The target is the cyanophage baseplate Pam3 plug gp18 domain-containing protein from Peptostreptococcaceae; the sequence shown may be only one domain of it. The binder is an antibody Fv, a VH domain paired with a VL domain, and each chain is numbered sequentially from its first residue.

Target sequence: MNLDELTDTTLEEIEYLKIEKENIPYCFTYDYGKHIFEFEISYNEVNDFFTADLYLLEGINKIPIVIGEKIMLNQMLFKTKAYLNINLPKLIPYDFSENSKRAGFDEIDNIYLVVVKDVAI

Starting binder sequence: VH: EVQLVESGGALVQPGRSLRLSCAASGFMFIFKAMHWVRQAPGKGLEWVSGISAYGKTTGYADSVKGRFTISRDNAKNSLYLQVNSLRAEDTALYYCVKLPSLHKDPYSDYPTETYWGQGTLVTVSS VL: DIVMTQFPLSLPVTPGEPASISCRSSQSLVDSDGDNRLDWYLQKPGQSPQLLIYLASNRASGVPDRFSGSGSGTDFTLKISRVEAEDVGVYYCMQLLSLPTFGQGTRLEIK

Co-folded model of the target and the binder:
């Protein structure tokens, strides 16, 4: 048995999104399940946190799902909208070094929005 | 606060089976490799089994290979050990354990956090 | 199947005096990064084990500086500069180079 295979989650094993703090504000699309979503990423300079707006794209329609979701370390995004019958992206902001105490401007480069599967909301 | 709560230990006859469970809370269980370590009464610690964060990879001590099966349910933050064909030498307190990281993260030093439960006692009658 | 051997197995100590515990591995514990994959644990009476030292020489969070670890390759030492009553328990070395294995334990007692 190779002990190196009994590991914590590594970047090579996972799907993730990164916040590109130098490009804020920006948007991008993301295919998840049977849906296409649009993320719009913003930064609050006063209180030093990032937010995500999430839209569902259906043809020419852009449907707002959540506006101003605060990106918080170790907390799944969009879970307050789980009651919607839509398979939303399951993302947990996580620092694999475990050194970050929050998801602020100085820490965000070490933080990955990890796409998780088989996790209860 | 971190909690690892084991259950399922019992007094059983040789050759029988048990399913040990561990409920985890207070840390990101889904991203962590997990282990079972046992301690026979009055004896030292013995690593029994381990499982990677995603559950794809498992490892076993030679003394339990083929008889024990480790598994996890990340949706329930739970770790399991199915213990079959129990023998007298399997009598022990079984701990659910997070050991230090086995890989250096390229962005930082090794994570060093360890967590141990209180253990669940398996007694295989003499 | 790396064998870990501790000595002594029983260590009576007068409070305030130093203590030293040795751990020897059947093969080198140096990994590809040059780190010694050797940890020290303390199990106090009636408690679960707690990490004291990782990678041979680094103190875990909250561990007093009277505990120190040293050594490399196959020979490792845990030292307590001044033993206190709360240090009573069983000390284990554990290797993490391969499938984890523990030493037999060293029981530290106040004499």
């Amino acid at each position: 048995m190779n002990l190196d295979e009994l590991t914590d989650t590594t970047l090579e094993e996972i799907e993730y999104l990164k916040i590109e703090k130098e490009n804020i504000p920006y948007c991008f699309t993301y295919d998840y399940g049977k849906h296409i979503f649009e993320f719009e990423i913003s930064y609050n300079e006063v209180n030093d946190f990032f937010t995500a707006d999430l839209y569902l794209l259906e043809g020419i329609n852009k449907i707002p799902i959540v506006i101003g979701e605060k990106i918080m370390l170790n907390q799944m995004l969009f879970k307050t909208k789980a009651y919607l019958n839509i398979n939303l992206p399951k993302l947990i902001p996580y620092d694999f070094s475990e050194n970050s105490k929050r998801a602020g401007f100085d820490e965000i480069d070490n933080i990955y929005l990890v796409v998780v599967k088989d996790v209860a909301i | 606060e971190v909690q690892l709560v084991e259950s399922g230990g019992a007094l059983v006859q040789p050759g029988r089976s048990l399913r040990l469970s561990c409920a985890a809370s207070g840390f990101m269980f889904i991203f962590k490799a997990m282990h079972w370590v046992r301690q026979a009464p009055g004896k030292g610690l013995e690593w029994v089994s381990g499982i990677s964060a995603y559950g794809k990879t498992t490892g076993y001590a030679d003394s339990v290979k083929g008889r024990f099966t480790i598994s996890r349910d990340n949706a329930k933050n739970s770790l399991y050990l199915q213990v079959n064909s129990l023998r007298a030498e399997d009598t022990a307190l079984y701990y659910c354990v997070k050991l230090p990281s086995l890989h250096k993260d390229p962005y930082s030093d090794y994570p060093t956090e360890t967590y141990w439960g209180q253990g669940t006692l398996v007694t295989v009658s003499s | 199947d790396i064998v870990m051997t501790q000595f002594p197995l029983s260590l009576p100590v007068t409070p305030g005096e130093p203590a030293s515990i040795s751990c020897r591995s059947s093969q080198s514990l140096v990994d590809s990064d040059g780190d010694n994959r050797l940890d020290w644990y303390l199990q106090k009476p009636g408690q679960s084990p707690q990490l004291l030292i990782y990678l041979a020489s680094n103190r875990a969070s909250g561990v007093p500086d009277r505990f120190s670890g040293s050594g490399s390759g196959t020979d490792f030492t845990l030292k307590i500069s001044r033993v206190e009553a709360e240090d009573v328990g069983v000390y284990y070395c554990m290797q993490l180079l391969s499938l984890p294995t523990f030493g037999q334990g060293t029981r530290l007692e106040i004499k």

The site combines the start of the target chain, from Met1 to Ile14, with strands and loops around Ile92 to Glu98 and Tyr112 to Ala120. It is mixed in character. Leu3, Leu6, Leu11, Ile92, Tyr94, Val114 and Val116 offer greasy or aromatic surface, while Asp4, Glu5, Asp8, Glu12, Glu13 and Glu98 bring negative charge. The structures and the changes in binding described here are all computed; none has been measured. Each variant is compared with the template, the best design found so far.

The first variant carries Ala33→Met in VH and Ser98→Thr in VL, and it is predicted to bind more weakly, so the template stays as it is. VH Ala33, in CDR-H1, packs against target Thr7, and its backbone hydrogen-bonds to Asp8. VL Ser98, in CDR-L3, only grazes Leu3. The model gives no dependable placement for the new side chains. A plausible reason is that Met is too large for the place where Ala sits close to the target, though the two mutations are not separated.

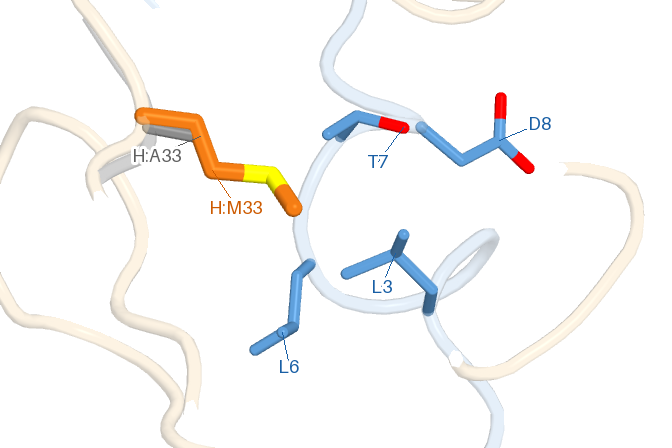
VH Ala33→Met near target residues Leu3, Leu6, Thr7 and Asp8, with the old side chain gray, the new one orange and the target blue. Only one of the repeated predictions is pictured each time, with dashes for its possible hydrogen bonds; a bond that most other predictions lack is treated as absent in the text.

The next variant joins Phe31→His and Glu113→Thr, both in VH. It is predicted to be very harmful, and the template is kept. Phe31, in CDR-H1, packs on Thr9, Ile92, Tyr94, Val114 and Val116, and its backbone pairs with that of Thr9. Glu113, in CDR-H3, lies near Glu98, a like charge, so removing it might have been expected to help. The new contacts cannot be read with confidence. Histidine keeps a ring but is more polar than Phe, which probably suits this greasy pocket less well.

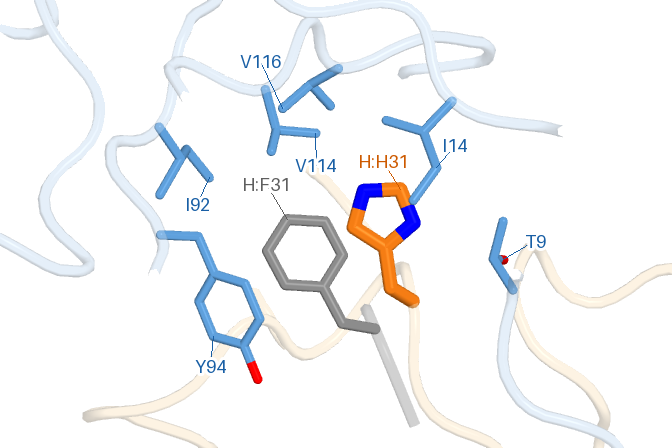
VH Phe31→His beside target residues Thr9, Ile14, Ile92, Tyr94, Val114 and Val116.

In VH Phe31→Leu/Ala33→Met, two CDR-H1 neighbors change together. This variant is predicted to bind far more weakly than the template, which remains in place. Leu is still hydrophobic, but it has no aromatic ring to set against Ile92, Tyr94 and the two valines; Met adds bulk where Ala33 meets Thr7 and Asp8. Either change could contribute, and without a reliable predicted structure the loss cannot be divided between them.

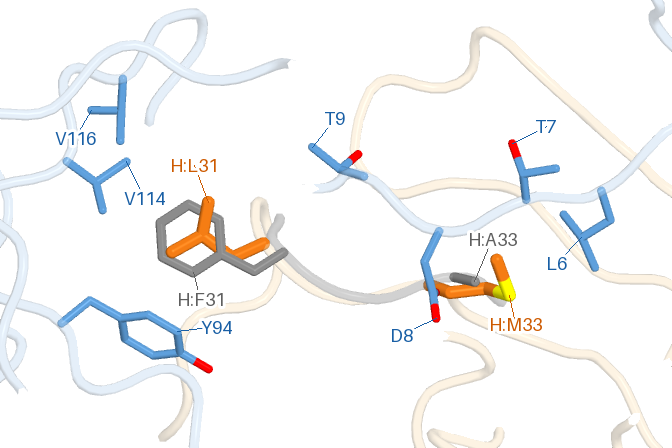
VH Phe31→Leu and Ala33→Met near target residues Leu6, Thr7, Asp8, Thr9, Tyr94, Val114 and Val116.

Ala33→Val in VH is then paired with Leu97→Ala in VL. The prediction is a large loss of binding, and the template does not change. VL Leu97, in CDR-L3, has no steady contact with the target, so its trimming has no obvious direct cost. VH Ala33 does touch Thr7 and Asp8, and even the modest extra bulk of Val may be poorly tolerated there. That remains an inference, since the model does not settle on a clear arrangement.

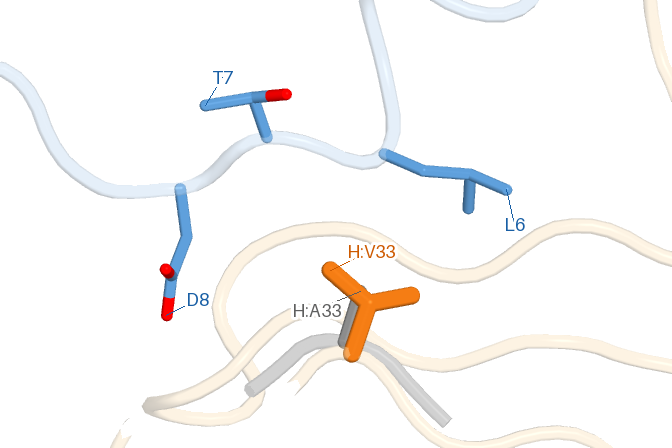
VH Ala33→Val near target residues Leu6, Thr7 and Asp8.

A larger aromatic residue is tested in VH Phe31→Trp, together with VL Leu96→Asn. The pair is predicted to be very harmful, leaving the template unchanged. Trp is aromatic and largely hydrophobic, so loss of greasy character hardly explains the result; its greater size may simply not fit among Thr9, Ile92, Tyr94, Val114 and Val116. VL Leu96 makes no steady target contact in the template, but its share of the loss is unknown, and the new contacts are uncertain.

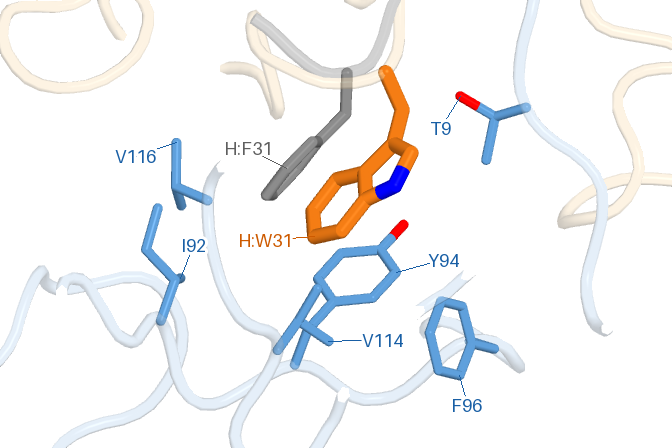
VH Phe31→Trp near target residues Thr9, Ile92, Tyr94, Phe96, Val114 and Val116.

Two CDR-H3 mutations come next, VH His103→Arg/Tyr107→Phe. This variant is predicted to bind more tightly, and it becomes the new template. His103 packs on Thr7; Arg103 keeps that contact, adds Thr10 and forms salt bridges with Glu12 and Glu13. Phe107 still packs on Leu11, as Tyr107 did. The likeliest reason for the gain is the positive charge placed beside acidic residues, although Tyr107→Phe may also contribute.

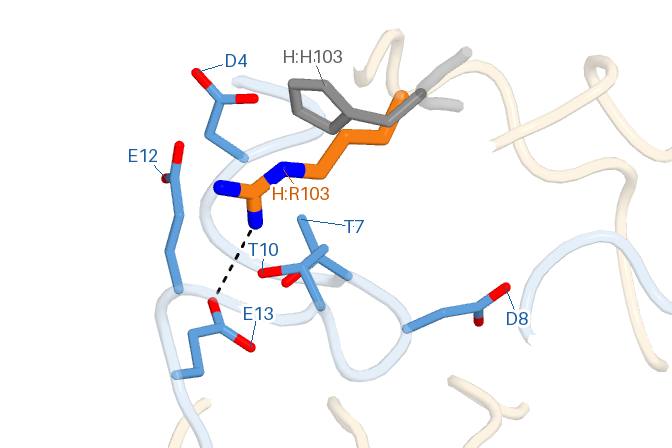
VH His103→Arg near target residues Asp4, Thr7, Asp8, Thr10, Glu12 and Glu13.

A single mutation follows in CDR-H2, VH Ser52→Asn. It is predicted to be helpful on its own, and the template now carries Asn52. Ser52 packs on Leu6, and so does Asn52. Elsewhere, VH Tyr54 gains a contact with Glu13, while the Thr57 side chain loses its hydrogen bond to the backbone of Glu5. The credit belongs to Ser52→Asn, but these small exchanges do not clearly explain it.

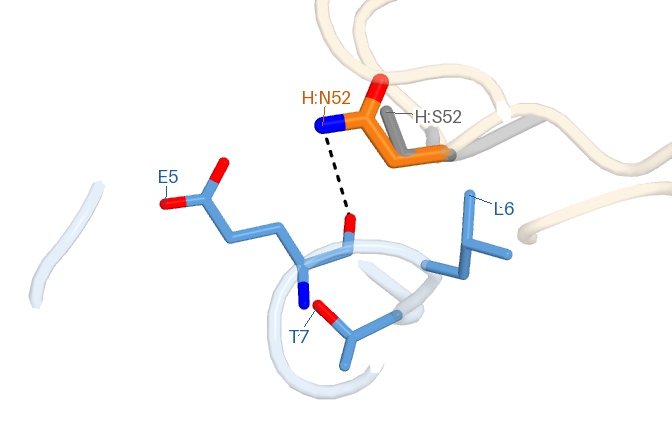
VH Ser52→Asn near target residues Glu5, Leu6 and Thr7.

VH Gly50→Ser/Thr112→Ala is predicted to bind much more weakly, and the template is retained. Gly50, in CDR-H2, sits at the edge of Leu6, and Ser50 packs on it more fully. Thr112, in CDR-H3, makes no steady contact before or after the change. VH Leu102 also gains Leu3, yet the backbone pairing between VH Ala53 and target Thr7 disappears. One possibility is that a side chain at position 50 crowds CDR-H2 and disturbs that pairing.

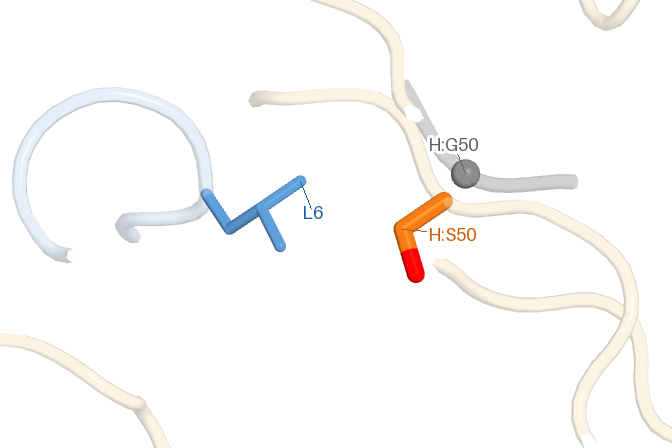
VH Gly50→Ser beside target residue Leu6.

With VH Lys32→Asn/Asn52→Ser, the predicted loss is again large, and the template stands. Lys32, in CDR-H1, forms a salt bridge with Glu98 and a hydrogen bond to Tyr94. The second mutation merely restores the earlier Ser52, which costs less than this, so most of the damage points to Lys32→Asn. Asn carries no charge to answer Glu98, a reasonable explanation even though the new contacts are not resolved.

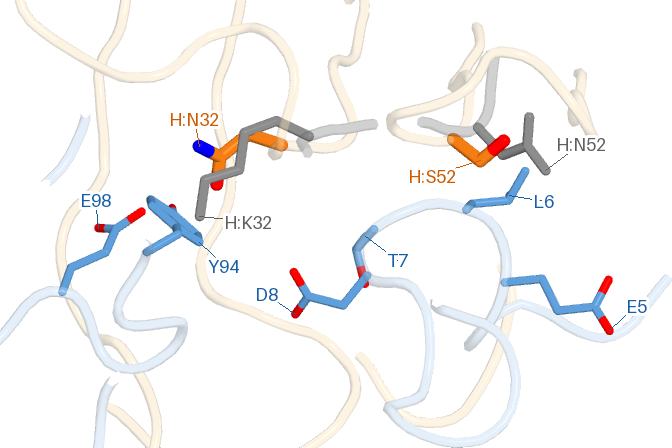
VH Asn52→Ser and Lys32→Asn near target residues Glu5, Leu6, Thr7, Asp8, Tyr94 and Glu98.

VH Lys98→Ser/Ser101→Met alters two CDR-H3 positions. It is predicted to be harmful, and the template is not replaced. Lys98 forms a salt bridge with Asp8, whereas Ser98 has no steady contact. Met101 does pack on Thr7, and VL Arg37 gains a salt bridge with Asp4, but VH Phe31 loses its contacts with Thr9 and Lys32 loses its hydrogen bond to Tyr94. Losing the charge opposite Asp8 is a likely part of the cost, though Ser101→Met could share in it.

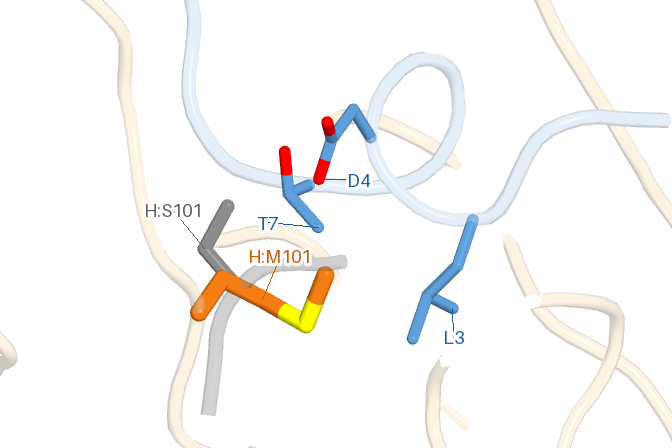
VH Ser101→Met near target residues Leu3, Asp4 and Thr7, with the old binder laid onto the new predicted structure.

VH Tyr54→Leu/Pro111→Arg is predicted to bind more tightly than the template, and both mutations are carried forward. Tyr54, in CDR-H2, touches Thr9 and Glu13; Leu54 keeps only Glu13. Pro111, in CDR-H3, has no steady target contact, while the Arg111 side chain hydrogen-bonds to the backbone of Ser97. VH Asn52 also reaches Thr7, and Ser101 hydrogen-bonds to Asp8, although Leu102, Arg103 and Phe107 each give up a contact. The new polar contact from Arg111 may drive the gain, but the pair is not separated.

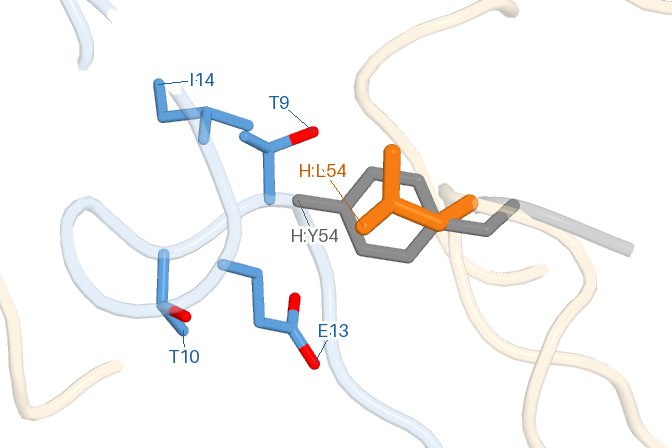
VH Tyr54→Leu near target residues Thr9, Thr10, Glu13 and Ile14.

The variant VH Phe31→Ala/Ala33→Ile makes one CDR-H1 side chain smaller and another larger. It is predicted to be very harmful, so the template holds. Ala31 is too small to replace the broad packing of Phe31 on Ile92, Tyr94, Val114 and Val116, while Ile33 adds bulk beside Thr7 and Asp8. Both effects are plausible, but no trustworthy arrangement emerges to weigh them.

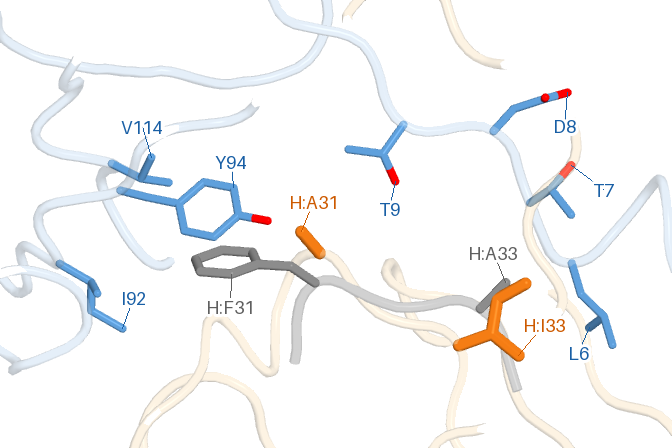
VH Phe31→Ala and Ala33→Ile near target residues Leu6, Thr7, Asp8, Thr9, Ile92, Tyr94 and Val114.

VH Leu54→Phe is combined with VL Ser98→Pro. The variant is predicted to bind more weakly, and the template keeps Leu54 and Ser98. Phe54 actually touches more of the target, packing on Thr9, Glu13 and Ile14, and VL Pro98 makes only light contact with Glu5 and Leu6. Meanwhile, VH Asn52 loses Leu6 and Thr7, and Phe31 loses Val116. Local gains may therefore be outweighed by losses nearby, but the contacts do not settle the matter.

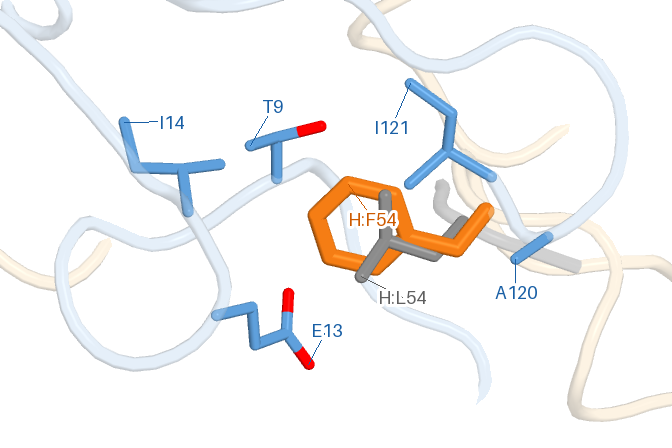
VH Leu54→Phe near target residues Thr9, Glu13, Ile14, Ala120 and Ile121.

VH Phe31→Arg/Asn52→Ile is predicted to bind far more weakly, and the template is unchanged. Arg31 would put a positive charge where Phe31 meets mostly greasy surface, a poor chemical match. Ile52 gives up the polar group of Asn52, which packs on Leu6 and Thr7. The two effects cannot be told apart, and the new contacts are not dependable.

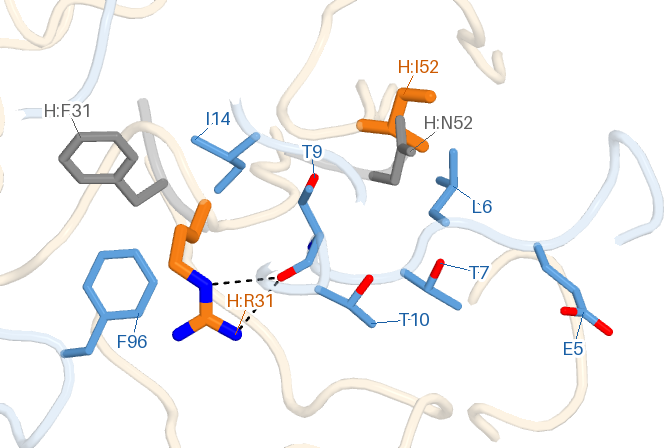
VH Phe31→Arg and Asn52→Ile near target residues Glu5, Leu6, Thr7, Thr9, Thr10, Ile14 and Phe96.

The best design overall is thus the template formed by VH Tyr54→Leu/Pro111→Arg. Relative to the start, it carries VH Ser52→Asn, Tyr54→Leu, His103→Arg, Tyr107→Phe and Pro111→Arg, and it is predicted to bind much more tightly.

Final binder sequence: VH: EVQLVESGGALVQPGRSLRLSCAASGFMFIFKAMHWVRQAPGKGLEWVSGINALGKTTGYADSVKGRFTISRDNAKNSLYLQVNSLRAEDTALYYCVKLPSLRKDPFSDYRTETYWGQGTLVTVSS VL: DIVMTQFPLSLPVTPGEPASISCRSSQSLVDSDGDNRLDWYLQKPGQSPQLLIYLASNRASGVPDRFSGSGSGTDFTLKISRVEAEDVGVYYCMQLLSLPTFGQGTRLEIK

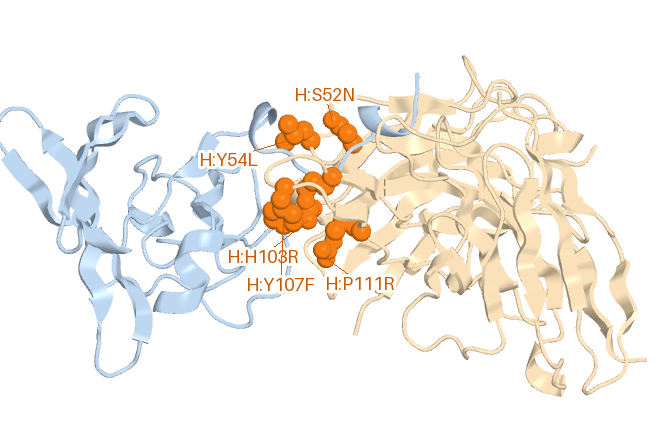
The whole final complex, with the target pale blue, the binder pale orange and the side chains that differ from the start shown as orange spheres.

Taken together, the predictions favor a binder that meets this target's greasy and acidic patches separately. At VH 31 they favor Phe, packed among Thr9, Ile92, Tyr94, Val114 and Val116: His, Leu, Trp, Ala and Arg all fare far worse there, though always alongside a second mutation. At VH 33 they favor small Ala beside Thr7 and Asp8; Met, Val and Ile all accompany losses, again never alone.

Positive charge suits the acidic patches. Lys32 faces Glu98, Lys98 faces Asp8, and Arg103 is modelled beside Asp8 in the final complex, having first paired with Glu12 and Glu13. The case for Lys32 is the stronger of the two lysines, because its partner mutation only restored an earlier residue. At VH 52, Asn is favored over Ser by a direct comparison, while Ile is doubtful. Leu54 and Arg111 are favored as a pair, and Gly50 is best left alone until its mutation is tested singly. The changes to avoid are polar, undersized or oversized replacements at 31, added bulk at 33, and loss of the lysine charges.